# Designing a minibinder against ORF45

The target is ORF45: MEYRTKDGDVVDDICYRQYGRSDYALQVYELNPGLAEYGPRLPAGLIIQLPEISKPETPELPKISLFD

The starting minibinder is: SKYTEKIVEEAFEKVKKYFPDLEKHRKELVKILLKALKEAEKKGLSFAELFLLALDNINEYMRKVEPGLSPSEGGHATFAYFMLKEVIRIANQ

Predicted starting complex, target first:
Amino acid sequence: MEYRTKDGDVVDDICYRQYGRSDYALQVYELNPGLAEYGPRLPAGLIIQLPEISKPETPELPKISLFD
Amino acid sequence: SKYTEKIVEEAFEKVKKYFPDLEKHRKELVKILLKALKEAEKKGLSFAELFLLALDNINEYMRKVEPGLSPSEGGHATFAYFMLKEVIRIANQ
């Protein structure tokens, strides 16, 4: 689907509003070549594609703690 | 392993201005990212798998040390993405 950015948008927040979770940010960057060149904070007026995710899933990687 | 703490620290210096809420947790975030990169090498993880491993641990750590800061407010996923891309770029120089 298509989304028009607002000044100061962060992909984390866009994903949270659209999917209820922020970890789809990778899919947004992959679907929109060149988006990362704007940096983490986006200017207003970009037209970006948001991936169609019918059913958000929990990651299936093993739980590995990398901190104490 | 091609990944060192020095390389991850170098990447952090380049991205830290975009993530003010994460900058004060540099030491532990650098360690988390380094361990995720080494685990990905060991197990042959794809970039997507590496990203999710790193992000899951960043989110859990930050929830403990900054319980009032949500992942979306801190930009944890965008931080993980930019850090991993930058570390890989530096390591391949």

All structures and effects on binding described here are computed predictions, and none has been checked by experiment.

## The binder's third and fourth helices and the loop between them

The first candidate changes K to R at position 35, F to W at position 51 and S to P at position 72. Originally, K35 touches the target's L66, F51 its L26, and S72 its D12 and Y16. The candidate is expected to be a stronger binder and becomes the baseline. W51 spreads across the target's D23, A25 and L26, and P72 adds D13, while R35 has no consistent partner. The broader indole and the rigid proline may both help, but their effects cannot be separated.

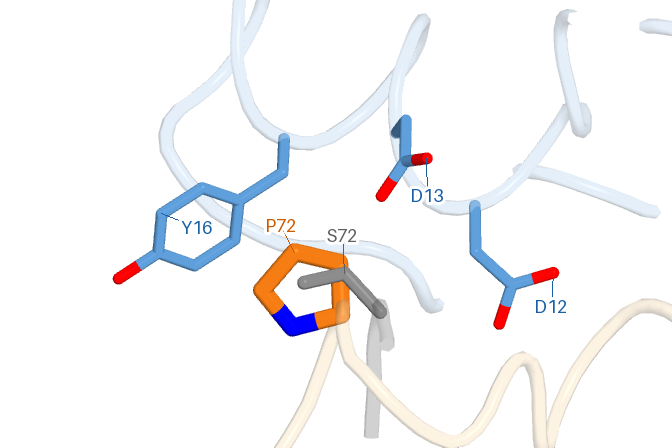
S to P at position 72 beside target D12, D13 and Y16, with the old side chain gray, the new one orange and the target's residues blue. These views use one predicted model apiece and draw its polar contacts as dashes; the text follows the consensus of the predictions, so the two can differ.

Next come P to R at position 72, A to K at position 77 and Y to V at position 81. P72 lies against target D12, D13 and Y16, A77 makes a backbone hydrogen bond to D12, and Y81 covers L26, Y29 and A36. This candidate falls far behind in the prediction, with no reliable bound arrangement. Crowding near D12 or losing the aromatic ring could be responsible.

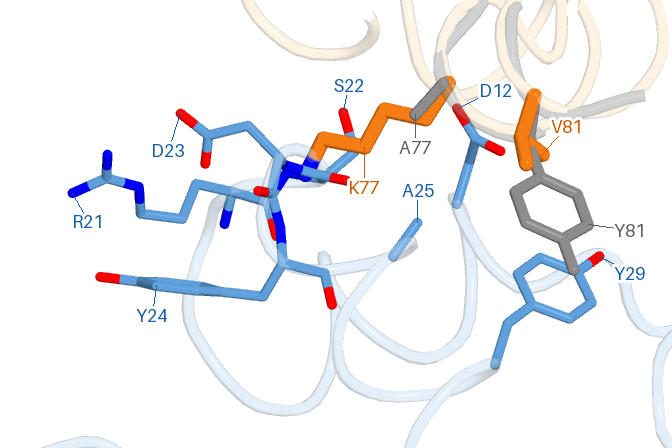
A to K at position 77 and Y to V at position 81, overlaid on the earlier pose near target D12, D23 and Y29.

Another candidate combines F to W at position 19, L to K at position 55 and P to L at position 72. F19 touches target P40, L55 touches D23, and P72 sits by D12, D13 and Y16. The mutations are expected to reduce affinity. W19 keeps its contact and K55 forms a salt bridge with target D23, but L72 loses D12. An exposed charge pair may be too little compensation for the other changes.

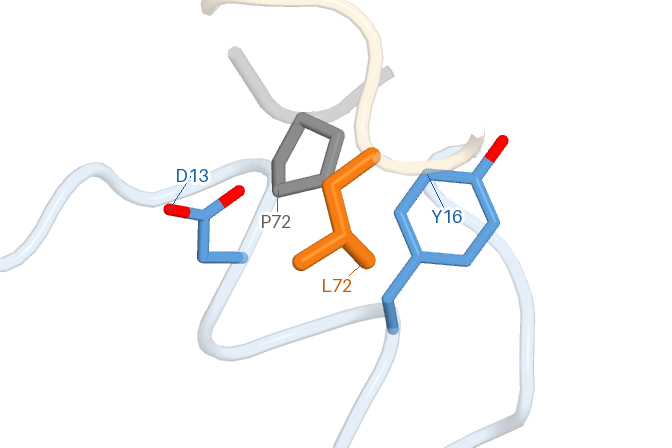
P to L at position 72, with target D13 and Y16.

F to W at position 82 enlarges a ring nestled among the target's Y29, A36, G39 and P40. The result is expected to be a much weaker binder. W82 still touches the latter three but now hydrogen-bonds to Y29 instead of packing against it. The site probably fits a phenyl ring too closely to welcome an indole.

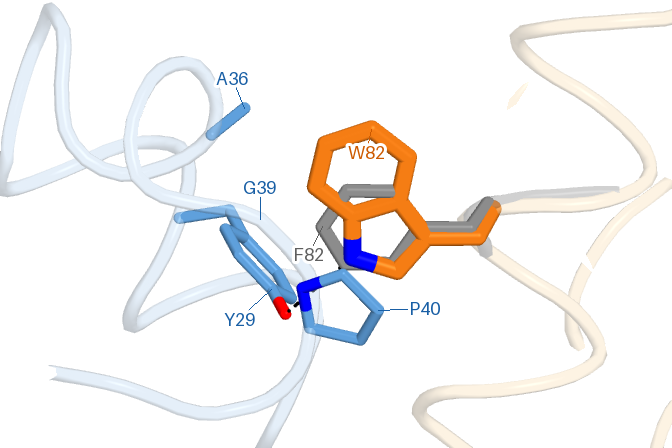
F to W at position 82, with target Y29, A36, G39 and P40.

The following mutations are W to E at position 51, G to N at position 75 and Y to F at position 81. W51 covers target D23, A25 and L26, G75 grazes D12, and Y81 meets L26, Y29 and A36. The candidate comes out far behind in the prediction, and the binder shifts. F81 keeps the same partners and N75 reaches target V10, but E51 retains only L26. Replacing a broad ring with an acid near target D23 is a plausible cost.

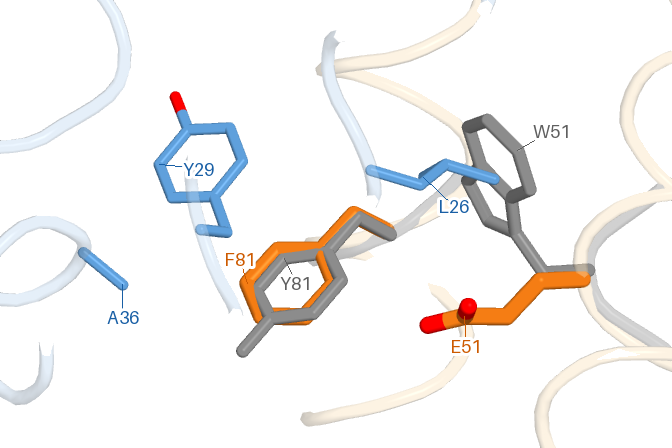
Y to F at position 81 and W to E at position 51, with target L26, Y29 and A36.

Now the mutations are Y to W at position 18, A to L at position 77 and F to M at position 82. Y18 contacts target P40 and makes a backbone hydrogen bond to R41, A77 bonds to D12, and F82 occupies the site beside P40. Predicted affinity drops sharply. No credible pose emerges, so contacts cannot identify the cause.

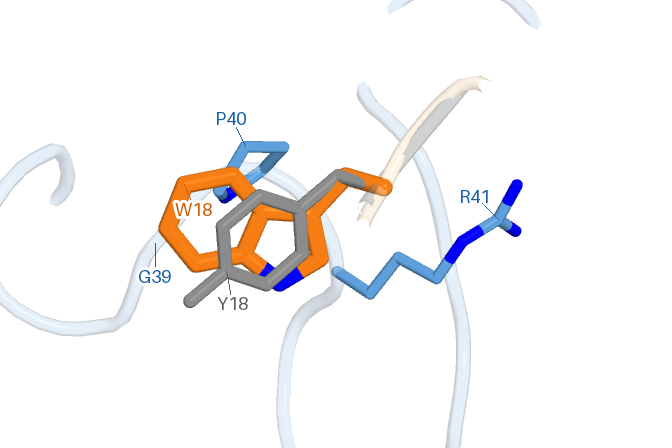
Y to W at position 18, overlaid on the earlier pose by target G39, P40 and R41.

## The target's tail and the aspartates D12 and D23

E to L at position 39 and L to I at position 53 alter residues with no persistent target contact in the baseline. Together they are expected to enhance affinity, and both are carried forward. I53 rests on target I64 and L66, which L39 just brushes. The binder's N57 regains a hydrogen bond to the I64 backbone, its I32 meets F67, and its E49 meets L61. A better-shaped nonpolar surface seems to seat the target's tail.

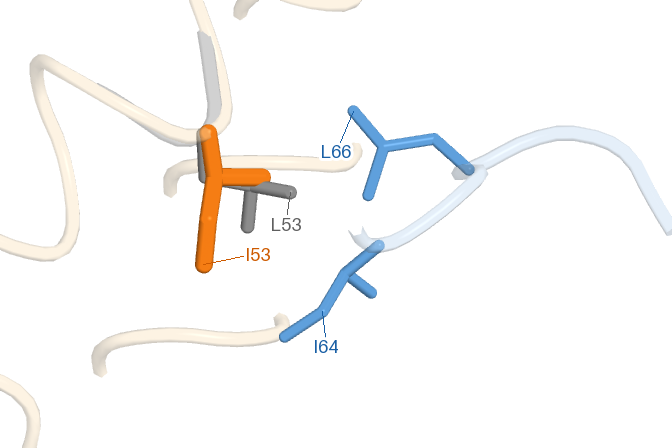
L to I at position 53, with target I64 and L66.

L to A at position 52 trims a side chain touching target P59 and L61. The prediction is essentially unchanged, and the baseline stays. A52 keeps L61 but loses P59, suggesting that this contact contributes little.

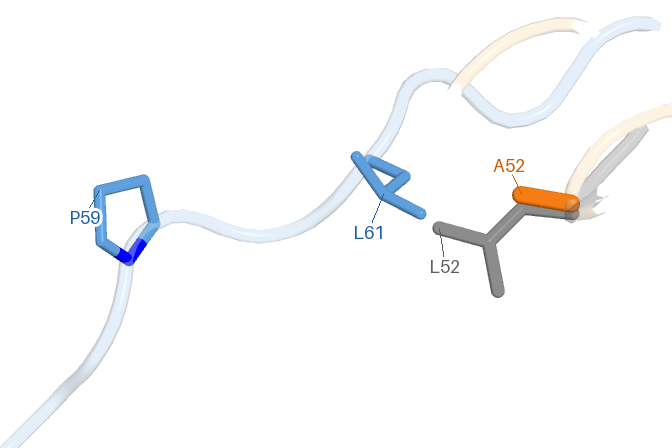
L to A at position 52, with target P59 and L61.

The next candidate carries L to V at position 39, E to L at position 49 and A to R at position 77. L39 skims target I64 and L66, E49 touches L61, and A77 bonds to D12 through its backbone. It is expected to bind far more weakly and has no dependable pose. K, L and R at position 77 all accompany this result, hinting at limited room, although none is tested alone.

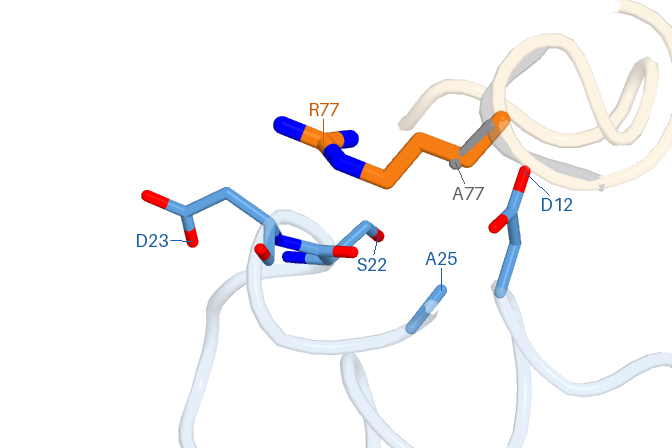
A to R at position 77, with target D12, S22, D23 and A25.

## Around the target's L26, Y29 and P40

W to A at position 51 and F to L at position 82 remove the rings facing target D23, A25 and L26, and target Y29, A36, G39 and P40, respectively. The pair comes out far behind in the prediction. A51 holds only L26 and L82 only A36, so both surfaces are probably left poorly covered.

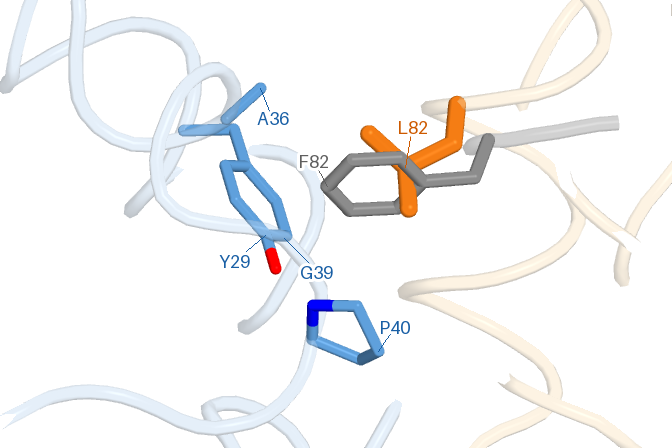
F to L at position 82, with target Y29, A36, G39 and P40.

F to T at position 82 puts a short polar residue in place of the ring contacting target Y29, A36, G39 and P40. This is expected to reduce affinity greatly. T82 makes no lasting target contact. Considered alongside tryptophan, it suggests that the site needs filling, but with the right shape.

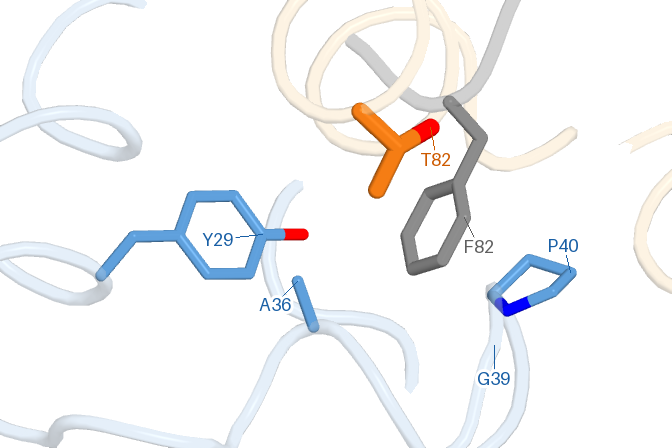
F to T at position 82, with target Y29, A36, G39 and P40.

Then come G to H at position 75, T to I at position 78 and F to S at position 82. G75 is marginally near target D12, T78 hydrogen-bonds to D12 and touches V10 and P40, and F82 fills its site by Y29. A much weaker binder is predicted. H75 reaches target V10 and P40, and I78 takes over F82's partners as S82 withdraws. However, I78 loses the bonds to D12, which nonpolar packing may not replace.

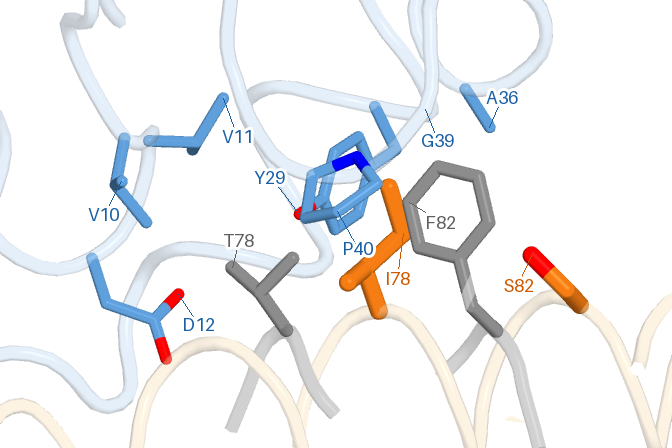
T to I at position 78 and F to S at position 82, with target D12, Y29, A36 and P40.

Y to R at position 18 replaces a ring lying against target P40. The candidate trails far behind in the prediction. R18 still touches P40, so the contacts do not explain the loss, though aromatic rings generally pack well against proline.

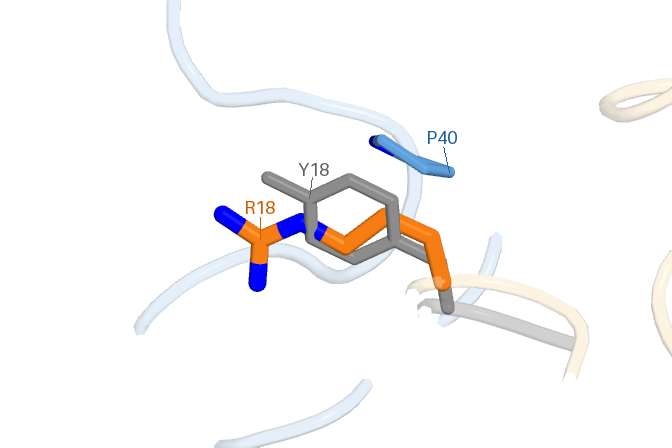
Y to R at position 18, with target P40.

## The tail and the patch around the target's V10

This candidate has A to I at position 36, F to V at position 47 and I to L at position 53. The binder's A36 grazes target L66, F47 touches L26, and I53 contacts I64 and L66. Expected affinity is much lower. None of the new residues holds a contact, and the binder's N57 loses its hydrogen bonds to the target backbone. The tail appears to loosen, though no single mutation can be blamed.

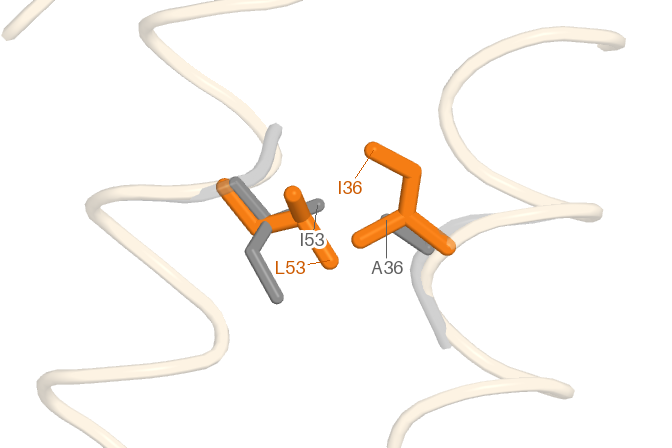
I to L at position 53 and A to I at position 36, with no target residue near enough to draw.

G to M at position 75 adds a side chain where glycine scarcely meets target D12. The candidate comes out ahead in the prediction and becomes the baseline. M75 settles on target V10, taking over from the binder's T78, which gains a hydrogen bond to target Y29. The flexible, nonpolar methionine probably suits valine. N and H also reach V10, but their accompanying mutations obscure any comparison.

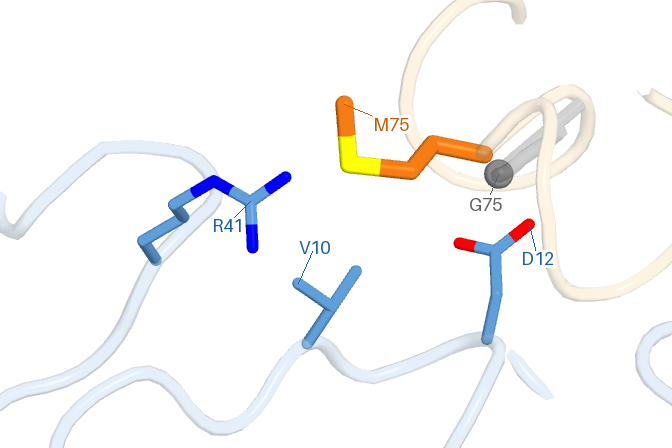
G to M at position 75, with target V10, D12 and R41.

L to V at position 52 shortens a residue touching target L61. Predicted affinity is about the same, so leucine stays. V52 has no regular target contact, again suggesting a peripheral position.

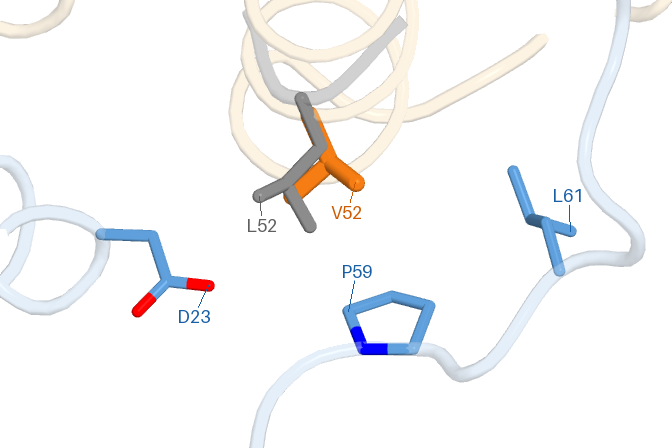
L to V at position 52, with target D23, P59 and L61.

## Contacts across the binding face

F to E at position 47 and F to L at position 82 replace one ring on target L26 and another among Y29, A36, G39 and P40. They are expected to reduce affinity severely. E47 loses its contact and L82 keeps only P40, consistent with both sites preferring broad nonpolar groups.

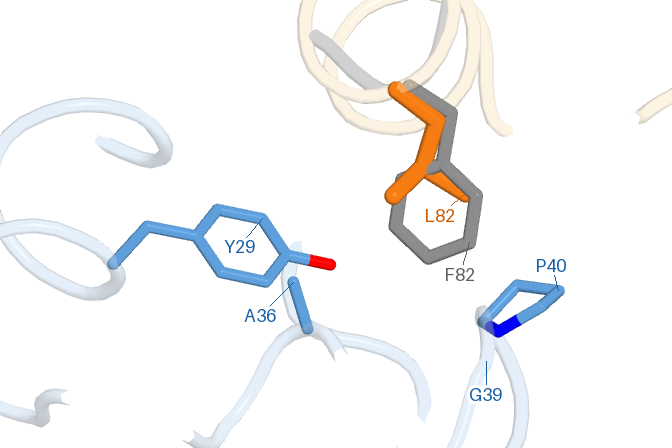
F to L at position 82, with target Y29, A36, G39 and P40.

A to I at position 36, W to D at position 51 and N to Y at position 57 come together. The binder's A36 brushes target L66, W51 spans D23, A25 and L26, and N57 hydrogen-bonds to the I64 and L66 backbone. The candidate is expected to be a far weaker binder. I36 adds little, D51 keeps only L26, and Y57 loses the bond to L66. Reduced packing and an acid near target D23 may both contribute.

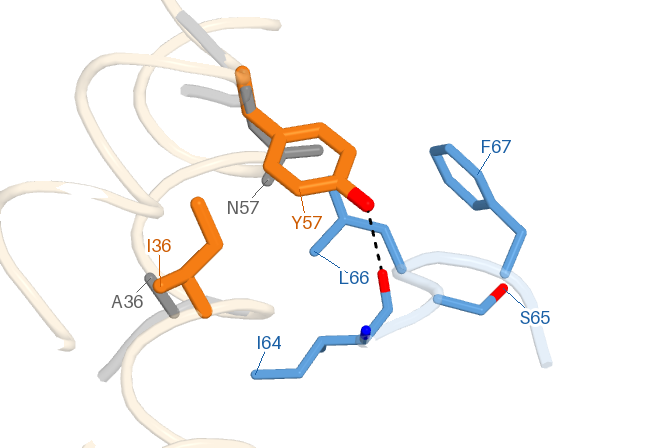
N to Y at position 57 and A to I at position 36, with target I64, S65, L66 and F67.

Another set is F to I at position 19, I to V at position 32 and T to R at position 78. F19 touches target P40, I32 touches F67, and T78 hydrogen-bonds to D12 and Y29. It lands far behind in the prediction, without a trustworthy pose. Arginine may be too long for threonine's site, but the cause is unresolved.

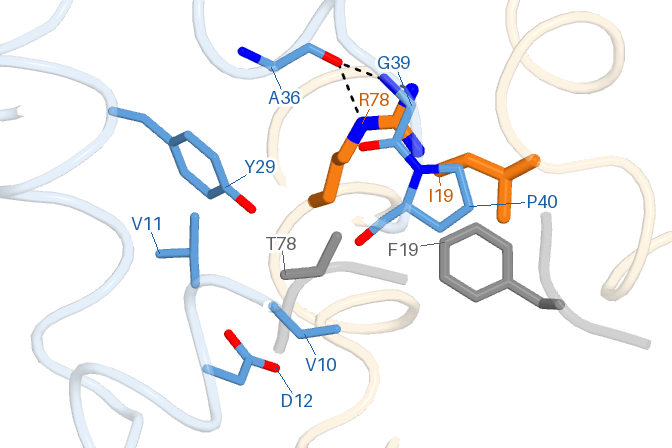
T to R at position 78 and F to I at position 19, with target D12, Y29 and P40.

## What ORF45 asks of a binder

The best design carries R35, L39, W51, I53, P72 and M75, and comes out far ahead of the start in the prediction, with a confidently modelled interface: SKYTEKIVEEAFEKVKKYFPDLEKHRKELVKILLRALKLAEKKGLSFAELWLIALDNINEYMRKVEPGLSPPEGMHATFAYFMLKEVIRIANQ

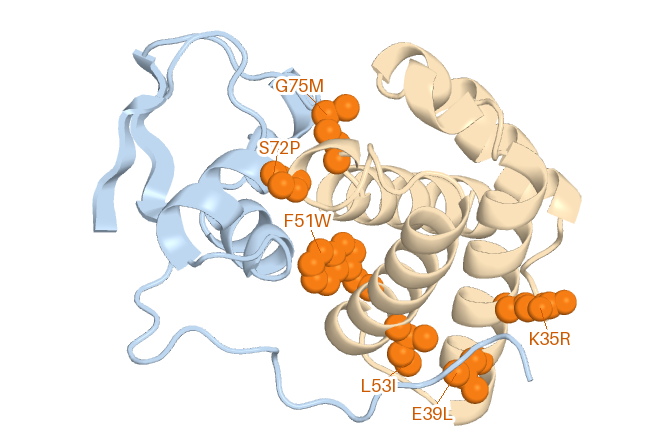
The final complex, with the target pale blue, the binder pale orange and the side chains that differ from the start as orange spheres.

The predictions favor aromatic residues on the target's exposed nonpolar surfaces: F82 among Y29, A36, G39 and P40, Y18 against P40, and, on less direct evidence, F47, W51 and Y81 around L26. At target D12, they favor the backbone hydrogen bonds from binder positions 76 to 78, with a small A77 and the hydroxyl of T78. Nearby, P72 lies against target Y16 and M75 covers V10.

For the target's tail, the predictions favor nonpolar I53 and L39 near I64 and L66, with N57 hydrogen-bonding to its backbone. Binder position 52 tolerates smaller nonpolar residues. The clearest things to avoid are a larger ring or a small polar residue at position 82 and arginine at 18. Combined mutations also argue against acids at 47 and 51, bulk at 77, and replacing T78.